Researcher: The target is a STAS/SEC14 domain-containing protein from Paracoccaceae.

Target sequence: MPVTYDIDKTDHLVTARYSGNVTLDEIAAMFSAYVEDPDFRTDRPHLADLSGVTGTDIGFAETYTLFSMFLRSYAQPDHQLRIAIHALDPATFGIARIFQNLAESSDAIDVELFDTPDAARNWALSRNLASTAPPHG

Starting minibinder: GRLRASAERYDAALDFLREELEHRAPLMSPELRRVFVRVYRRIADRDLRELPGIGDPEERRRVARRLRAFRRRVQ

Predicted structure:
Amino acid sequence: MPVTYDIDKTDHLVTARYSGNVTLDEIAAMFSAYVEDPDFRTDRPHLADLSGVTGTDIGFAETYTLFSMFLRSYAQPDHQLRIAIHALDPATFGIARIFQNLAESSDAIDVELFDTPDAARNWALSRNLASTAPPHG
Amino acid sequence: GRLRASAERYDAALDFLREELEHRAPLMSPELRRVFVRVYRRIADRDLRELPGIGDPEERRRVARRLRAFRRRVQ
Repeated sequence: MPVTYDIDKTDHLVTARYSGNVTLDEIAAMFSAYVEDPDFRTDRPHLADLSGVTGTDIGFAETYTLFSMFLRSYAQPDHQLRIAIHALDPATFGIARIFQNLAESSDAIDVELFDTPDAARNWALSRNLASTAPPHG
Repeated sequence: GRLRASAERYDAALDFLREELEHRAPLMSPELRRVFVRVYRRIADRDLRELPGIGDPEERRRVARRLRAFRRRVQ
């Protein structure tokens, strides 16, 4: 399967892995499967790992469709969902940049791009760690 | 950390965005095209702000010229 997801309930993270030639329909199918998963949560940050992508025909219109699907599922008045994208290839970087800038027009989704999966994971998880005391100062 | 700036990455991203502008944008509905123009202008502005991360001044200037030319075409 070119697009798969894995839920880590312990770390409160869902990782989507993309490989091979990726189409809009495949991403939409993975997202629909996650939304129907018994462990689905609207407040669980995402790691999107695009490092395995070797081809795609996704451009702006397809990215806009994906963003709209995410917004419909995740928009909450009190929560900004983090989506960390690991993308190295120029085409996947361009797509990720479009998605990031679409998200900037909304308060619901915060998108950042990373060179490594570890950096992406660390950023995505940084909002999951709530302090039990307010910061001094 | 975050994605590092490099002239090669910006050149490749610009090639992708220009292809979209020239070949895909004319097929868009008027409503979608307005969003397209807004987003692509914001990408160009963001990339221009990130250019100081490119160490080589000659490469930085070259990429900046490409980004400004692209931004003018999107407007």

Modeller: Every structure and every effect on binding here is a computed prediction, not a measurement.

Researcher: What happens with R9->D, R24->F and F36->W together in the binder?

Modeller: Predicted affinity is lower, so the starting design remains the incumbent. Originally, R9 lies against target F93 and forms a salt bridge with target D115, R24 pairs with target E62, and F36 meets target F60. The candidate cannot be placed reliably, so its contacts are unknown. Removing the positive charges may hurt, but no replacement can be blamed alone.

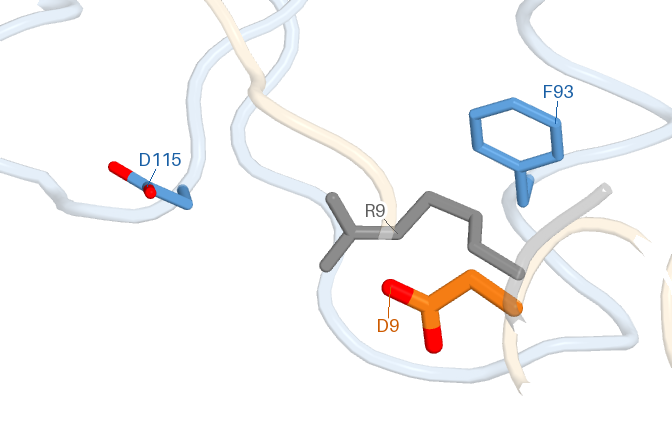
Binder R9->D, with the old side chain gray, the new one orange, and target F93 and D115 blue. Only one of the repeated predictions is pictured each time, with dashes for its possible hydrogen bonds; the text follows the consensus of the predictions, so the two can differ.

Researcher: And Y40->F, in the binder's second helix?

Modeller: That is a large predicted gain, and it becomes the incumbent. Both rings rest against target F60 and I98, so the partners do not change. Phenylalanine lacks tyrosine's hydroxyl, and I infer that this polar group is costly in such hydrophobic surroundings.

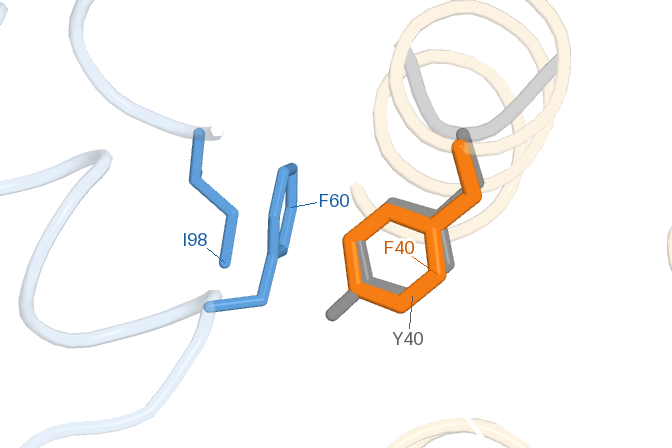
Binder Y40->F beside target F60 and I98.

Researcher: What about F40->L at the same position?

Modeller: Predicted affinity hardly moves, and F40 stays. Leucine has no consistent contact with target F60 or I98, while binder V39 picks up target N101. This suggests that shedding the hydroxyl matters more than having a ring.

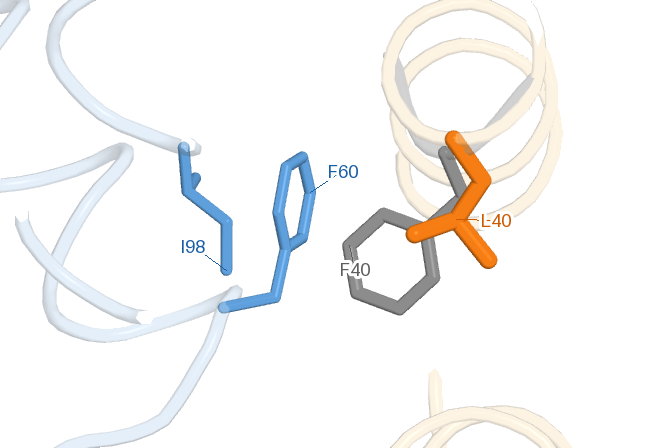
Binder F40->L with target F60 and I98.

Researcher: How does D47->E fare, further along that helix?

Modeller: It is expected to be a much weaker binder, so D47 stays. Either acid forms a salt bridge with target R97, but binder V35 loses target F60. The longer side chain may shift the helix to keep its charge pairing, though the contacts do not explain so large a loss.

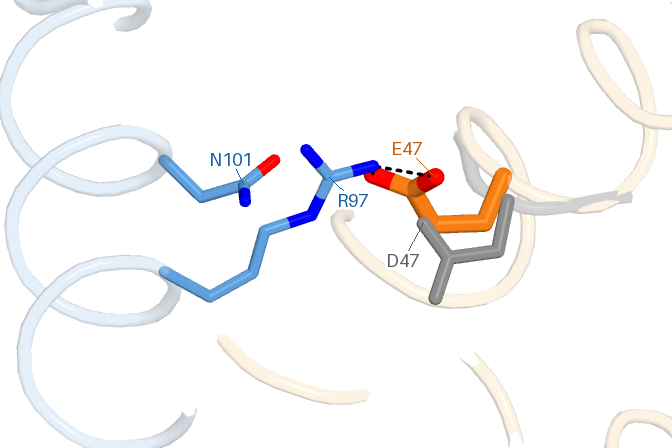
Binder D47->E near target R97 and N101, with the old binder laid onto the new pose.

Researcher: What does F16->S do in the binder's first helix?

Modeller: The modelled interface deteriorates, and the incumbent stands. F16 covers target G94, I95 and I98, whereas serine finds no lasting partner. Binder R9 also loses its salt bridge to target D115. A small polar residue probably leaves this hydrophobic patch poorly covered.

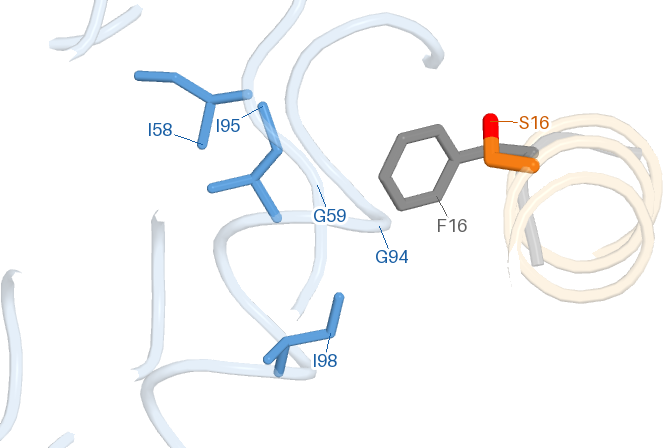
Binder F16->S facing target G94, I95 and I98.

Researcher: And L32->F, early in the second helix?

Modeller: It is about as good a predicted binder, so L32 is kept. Both residues touch target F60, A61 and Y64. Binder R46 gains contact with target R97, but binder M28 and V35 lose target F60, and binder V39 loses target L102. The ring seems to redistribute packing without net benefit.

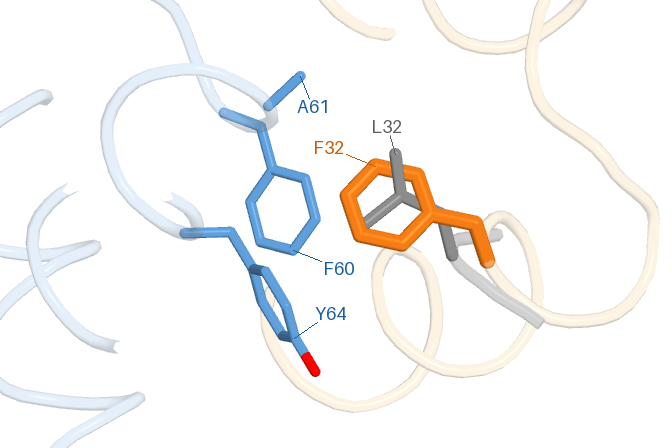
Binder L32->F against target F60, A61 and Y64.

Researcher: What about M28->I, in the loop between those helices?

Modeller: That is a predicted loss, and M28 stays. Methionine lies against target F60, while isoleucine only grazes target A61. The shorter, branched side chain presumably lacks the reach and flexibility to meet the ring.

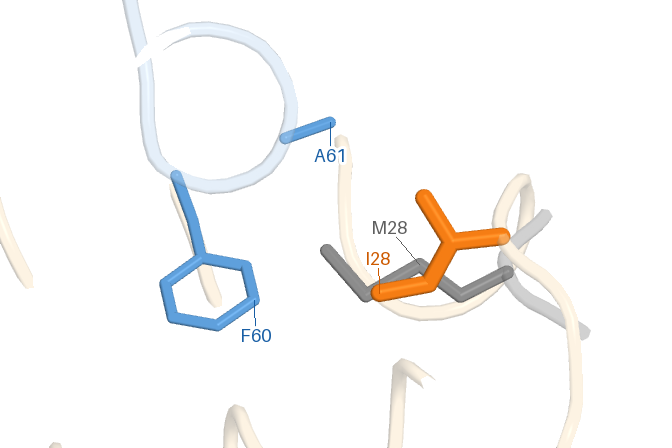
Binder M28->I near target F60 and A61.

Researcher: Suppose a candidate combines G1->T, R42->L and R46->Y?

Modeller: Predicted affinity is far lower, so none is kept. In the second helix, R46 hydrogen-bonds to target Q100 and pairs with target E104; tyrosine trades both for contact with target R97. R42 rests on target N101, which leucine merely brushes. At the binder's tip, glycine and threonine both make only glancing contact. The lost polar bonds are a plausible cause, but the replacements are not separated.

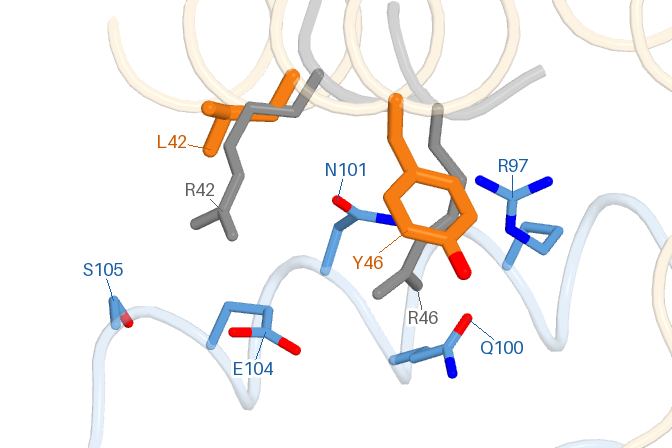
Binder R46->Y and R42->L with target R97, Q100, N101 and E104.

Researcher: How does F36->A fare in the second helix?

Modeller: The modelled interface improves, and A36 joins the incumbent. Alanine still touches target F60, although binder F40 loses target I98. No added contact explains the gain. Perhaps a smaller side chain relieves crowding around the target's ring.

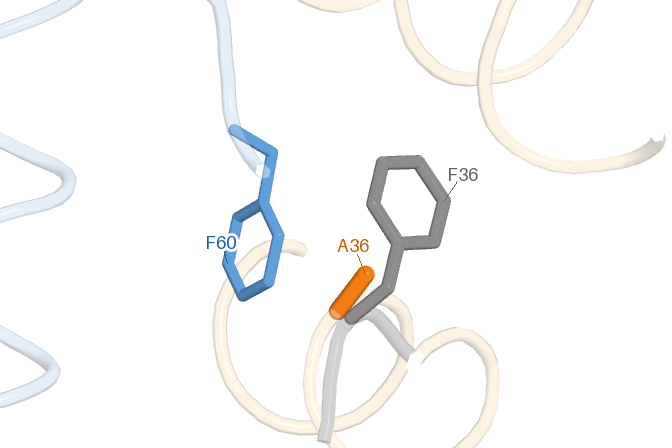
Binder F36->A beside target F60.

Researcher: And F16->L, back in the first helix?

Modeller: This is a better predicted binder and the new incumbent. Leucine keeps target G94 and I95 but gives up target G59 and I98. Binder E8 now meets target P90 and binder E20 rests against target F60, while binder V39 loses target I98. Given the serine result, the site seems to favor a hydrophobic side chain, with a moderate size letting the helix settle better.

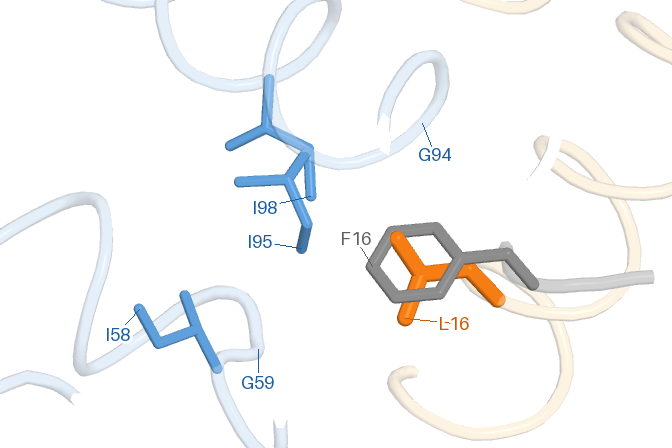
Binder F16->L with target G59, G94, I95 and I98.

Researcher: What does R62->E do in the binder's third helix?

Modeller: Predicted affinity is essentially unchanged, and R62 stays. Neither residue engages the target consistently, which probably explains why reversing the charge matters so little.

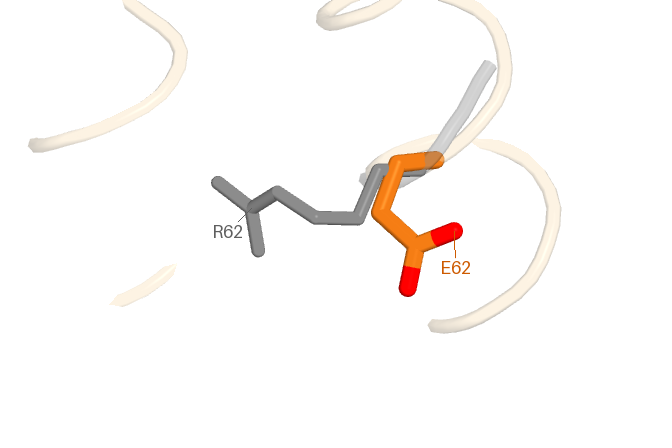
Binder R62->E, with no target residue close enough to draw.

Researcher: And L3->I, in the binder's opening loop?

Modeller: There is no clear predicted gain or loss, so L3 remains. Both isomers nestle against target F93, L113, F114 and D115. Isoleucine adds a hydrogen bond between its backbone and that of target L113, without evident benefit. Either hydrophobic shape appears to fit.

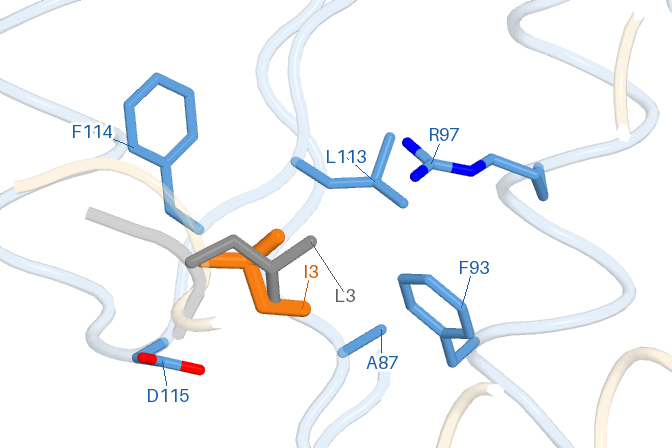
Binder L3->I among target F93, L113, F114 and D115.

Researcher: What about R2->H, L32->F and D47->M together?

Modeller: The candidate is expected to be a stronger binder, and all three are carried forward. R2 only skims target D115, whereas H2 makes a backbone-to-backbone hydrogen bond with it and lies against target F114. F32 keeps leucine's partners. M47 gives up the salt bridge to target R97 and just brushes target F93.

Elsewhere, binder V39 and R42 gain target N101 and binder R46 gains a hydrogen bond to target Q100, while binder V35 and V39 lose target Y64 and L102, respectively. Firmer anchoring of the opening loop may help, but no replacement earns sole credit, and L32->F alone is neutral in the earlier background.

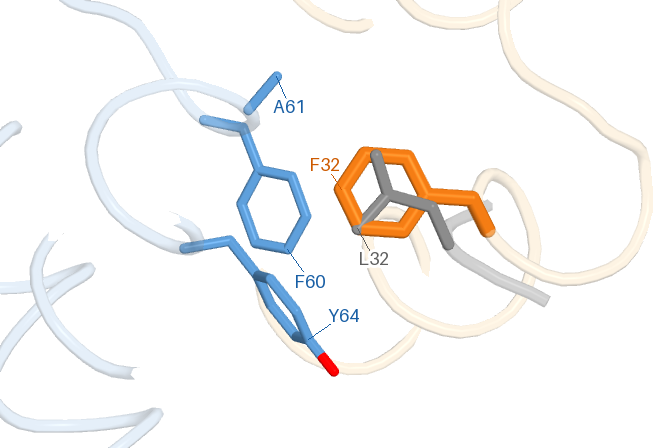
Binder L32->F with target F60, A61 and Y64.

Researcher: How about R4->D, L16->F and F32->E?

Modeller: That makes a poorer predicted binder, and the incumbent stands. D4 keeps the backbone hydrogen bond to target D115 but turns a salt bridge into a meeting of like charges. F16 regains target G59 and I98. E32 loses target A61 and sets a charge against target F60 and Y64, while binder V35 regains target F60. Any of the three could contribute, though only position 16 has a separate comparison, which favors leucine.

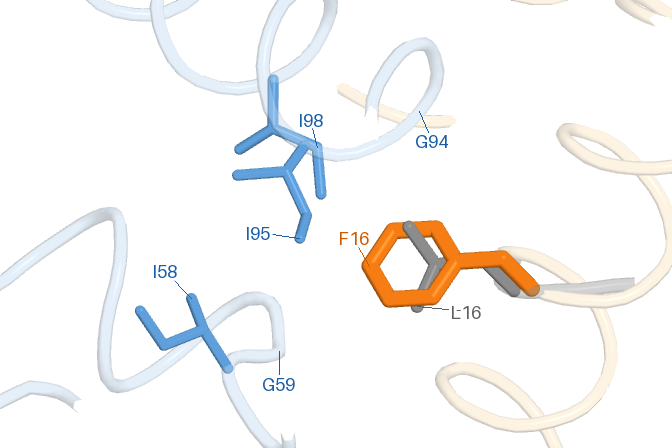
Binder L16->F facing target G59, G94, I95 and I98.

Researcher: And L16->M on its own?

Modeller: The modelled interface is about as good, so L16 stays. Methionine reaches target I98 as well as G94 and I95. Binder R9 gains contact with target L88, including a hydrogen bond to its backbone, while binder R4 loses its salt bridge to target D115. Another medium-sized hydrophobic residue apparently serves equally well.

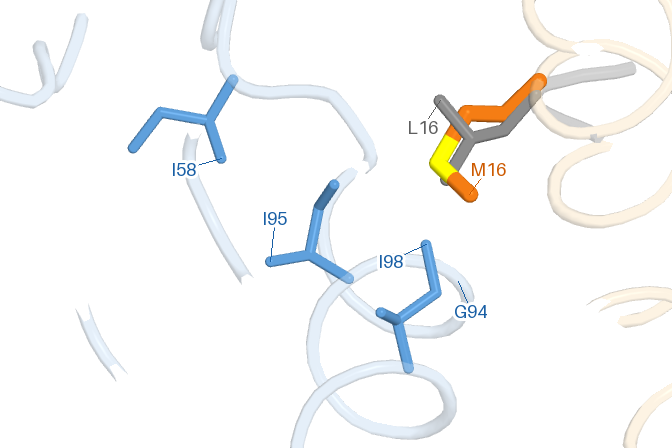
Binder L16->M beside target G94, I95 and I98.

Researcher: What happens with F32->W, F40->Y and E50->Y, all in the second helix?

Modeller: The predicted loss is large, and none is adopted. W32 retains target F60, A61 and Y64, and Y40 retains target F60. Y50 forfeits the salt bridge to target R97 and finds no stable partner. Binder Y10 loses target F93, though binder L3 gains a backbone hydrogen bond with target L113. The restored hydroxyl at position 40 is a suspect, given the earlier comparison, but the lost charge pair or bulkier tryptophan may contribute.

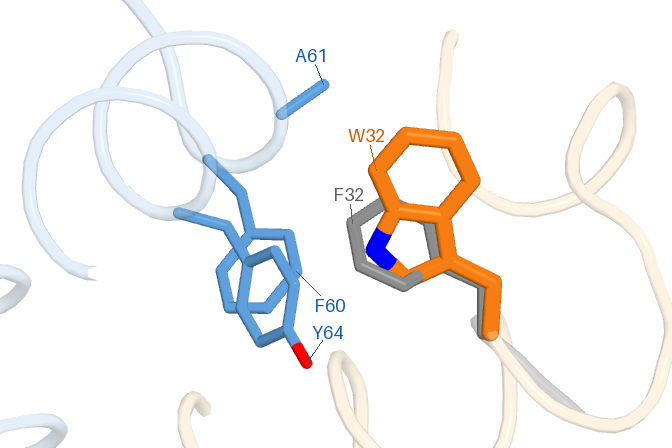
Binder F32->W against target F60, A61 and Y64.

Researcher: What does L16->P do?

Modeller: Predicted affinity is lower, so leucine remains. Proline keeps target G94 and I95 and adds target A91. However, binder L3 leaves target L113, F114 and D115 and meets target P90, and binder R4 comes near the like-charged target R97. Proline cannot donate a backbone hydrogen bond, so it may distort the first helix and displace the opening loop.

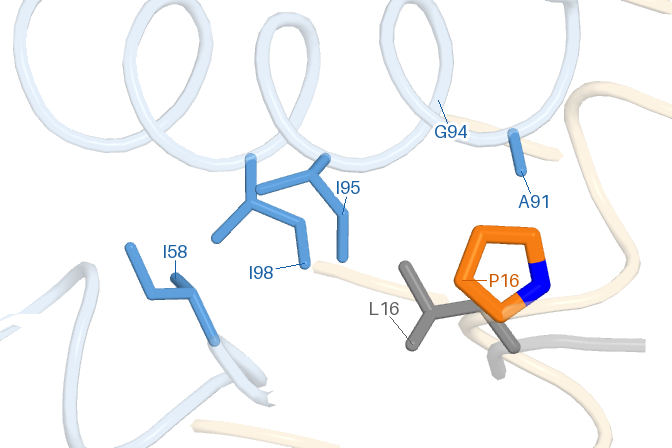
Binder L16->P with target A91, G94 and I95.

Researcher: And F40->L in the present incumbent?

Modeller: It is a comparable predicted binder, and F40 is retained. Phenylalanine touches target F60, while leucine holds no regular contact. Again, the ring itself seems dispensable.

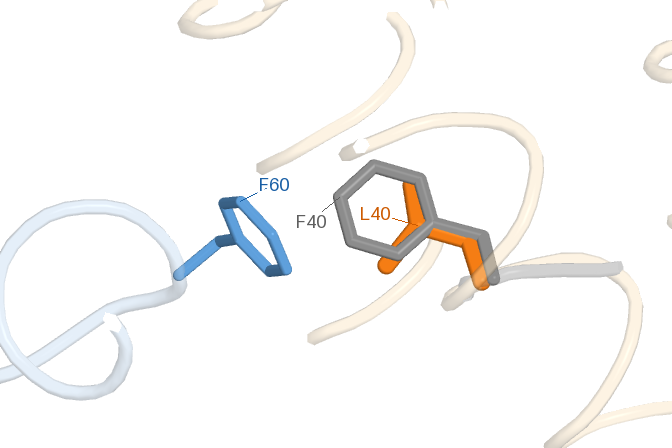
Binder F40->L beside target F60.

Researcher: Which design is best overall?

Modeller: The incumbent carrying R2->H, F16->L, L32->F, F36->A, Y40->F and D47->M. It is expected to be a far stronger binder than the starting design, and its interface is predicted with confidence.

Final sequence: GHLRASAERYDAALDLLREELEHRAPLMSPEFRRVAVRVFRRIADRMLRELPGIGDPEERRRVARRLRAFRRRVQ

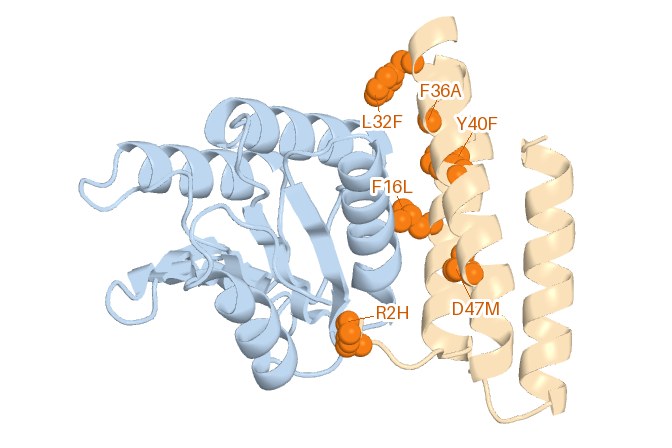
The final complex, with the target pale blue, the binder pale orange and the changed side chains as orange spheres.

Researcher: So what does this target want from a binder?

Modeller: The predictions favor uncrowded hydrophobic packing around target F60. On the binder, that means methionine at 28, leucine or phenylalanine at 32, small alanine at 36, and phenylalanine or leucine at 40. Against target G94 and I95, they favor leucine or methionine at binder position 16, while binder V39 and I43 cover target I98 and N101. Leucine or isoleucine at binder position 3 suits the patch around target F93 and F114.

Around that core, the favored design has complementary polar partners. Binder H2 bonds through its backbone to target D115, which also pairs with binder R4 and R9. Binder R42 and R46 pair with target E104, and binder E50 with target R97. Their individual worth is uncertain, because these positions change only in combinations.

The predictions argue against tyrosine at binder position 40, glutamate in place of aspartate at 47, isoleucine at 28, and serine or proline at 16. At binder positions 16 and 36, they favor a smaller nonpolar side chain over phenylalanine, even where the ring touches more of the target.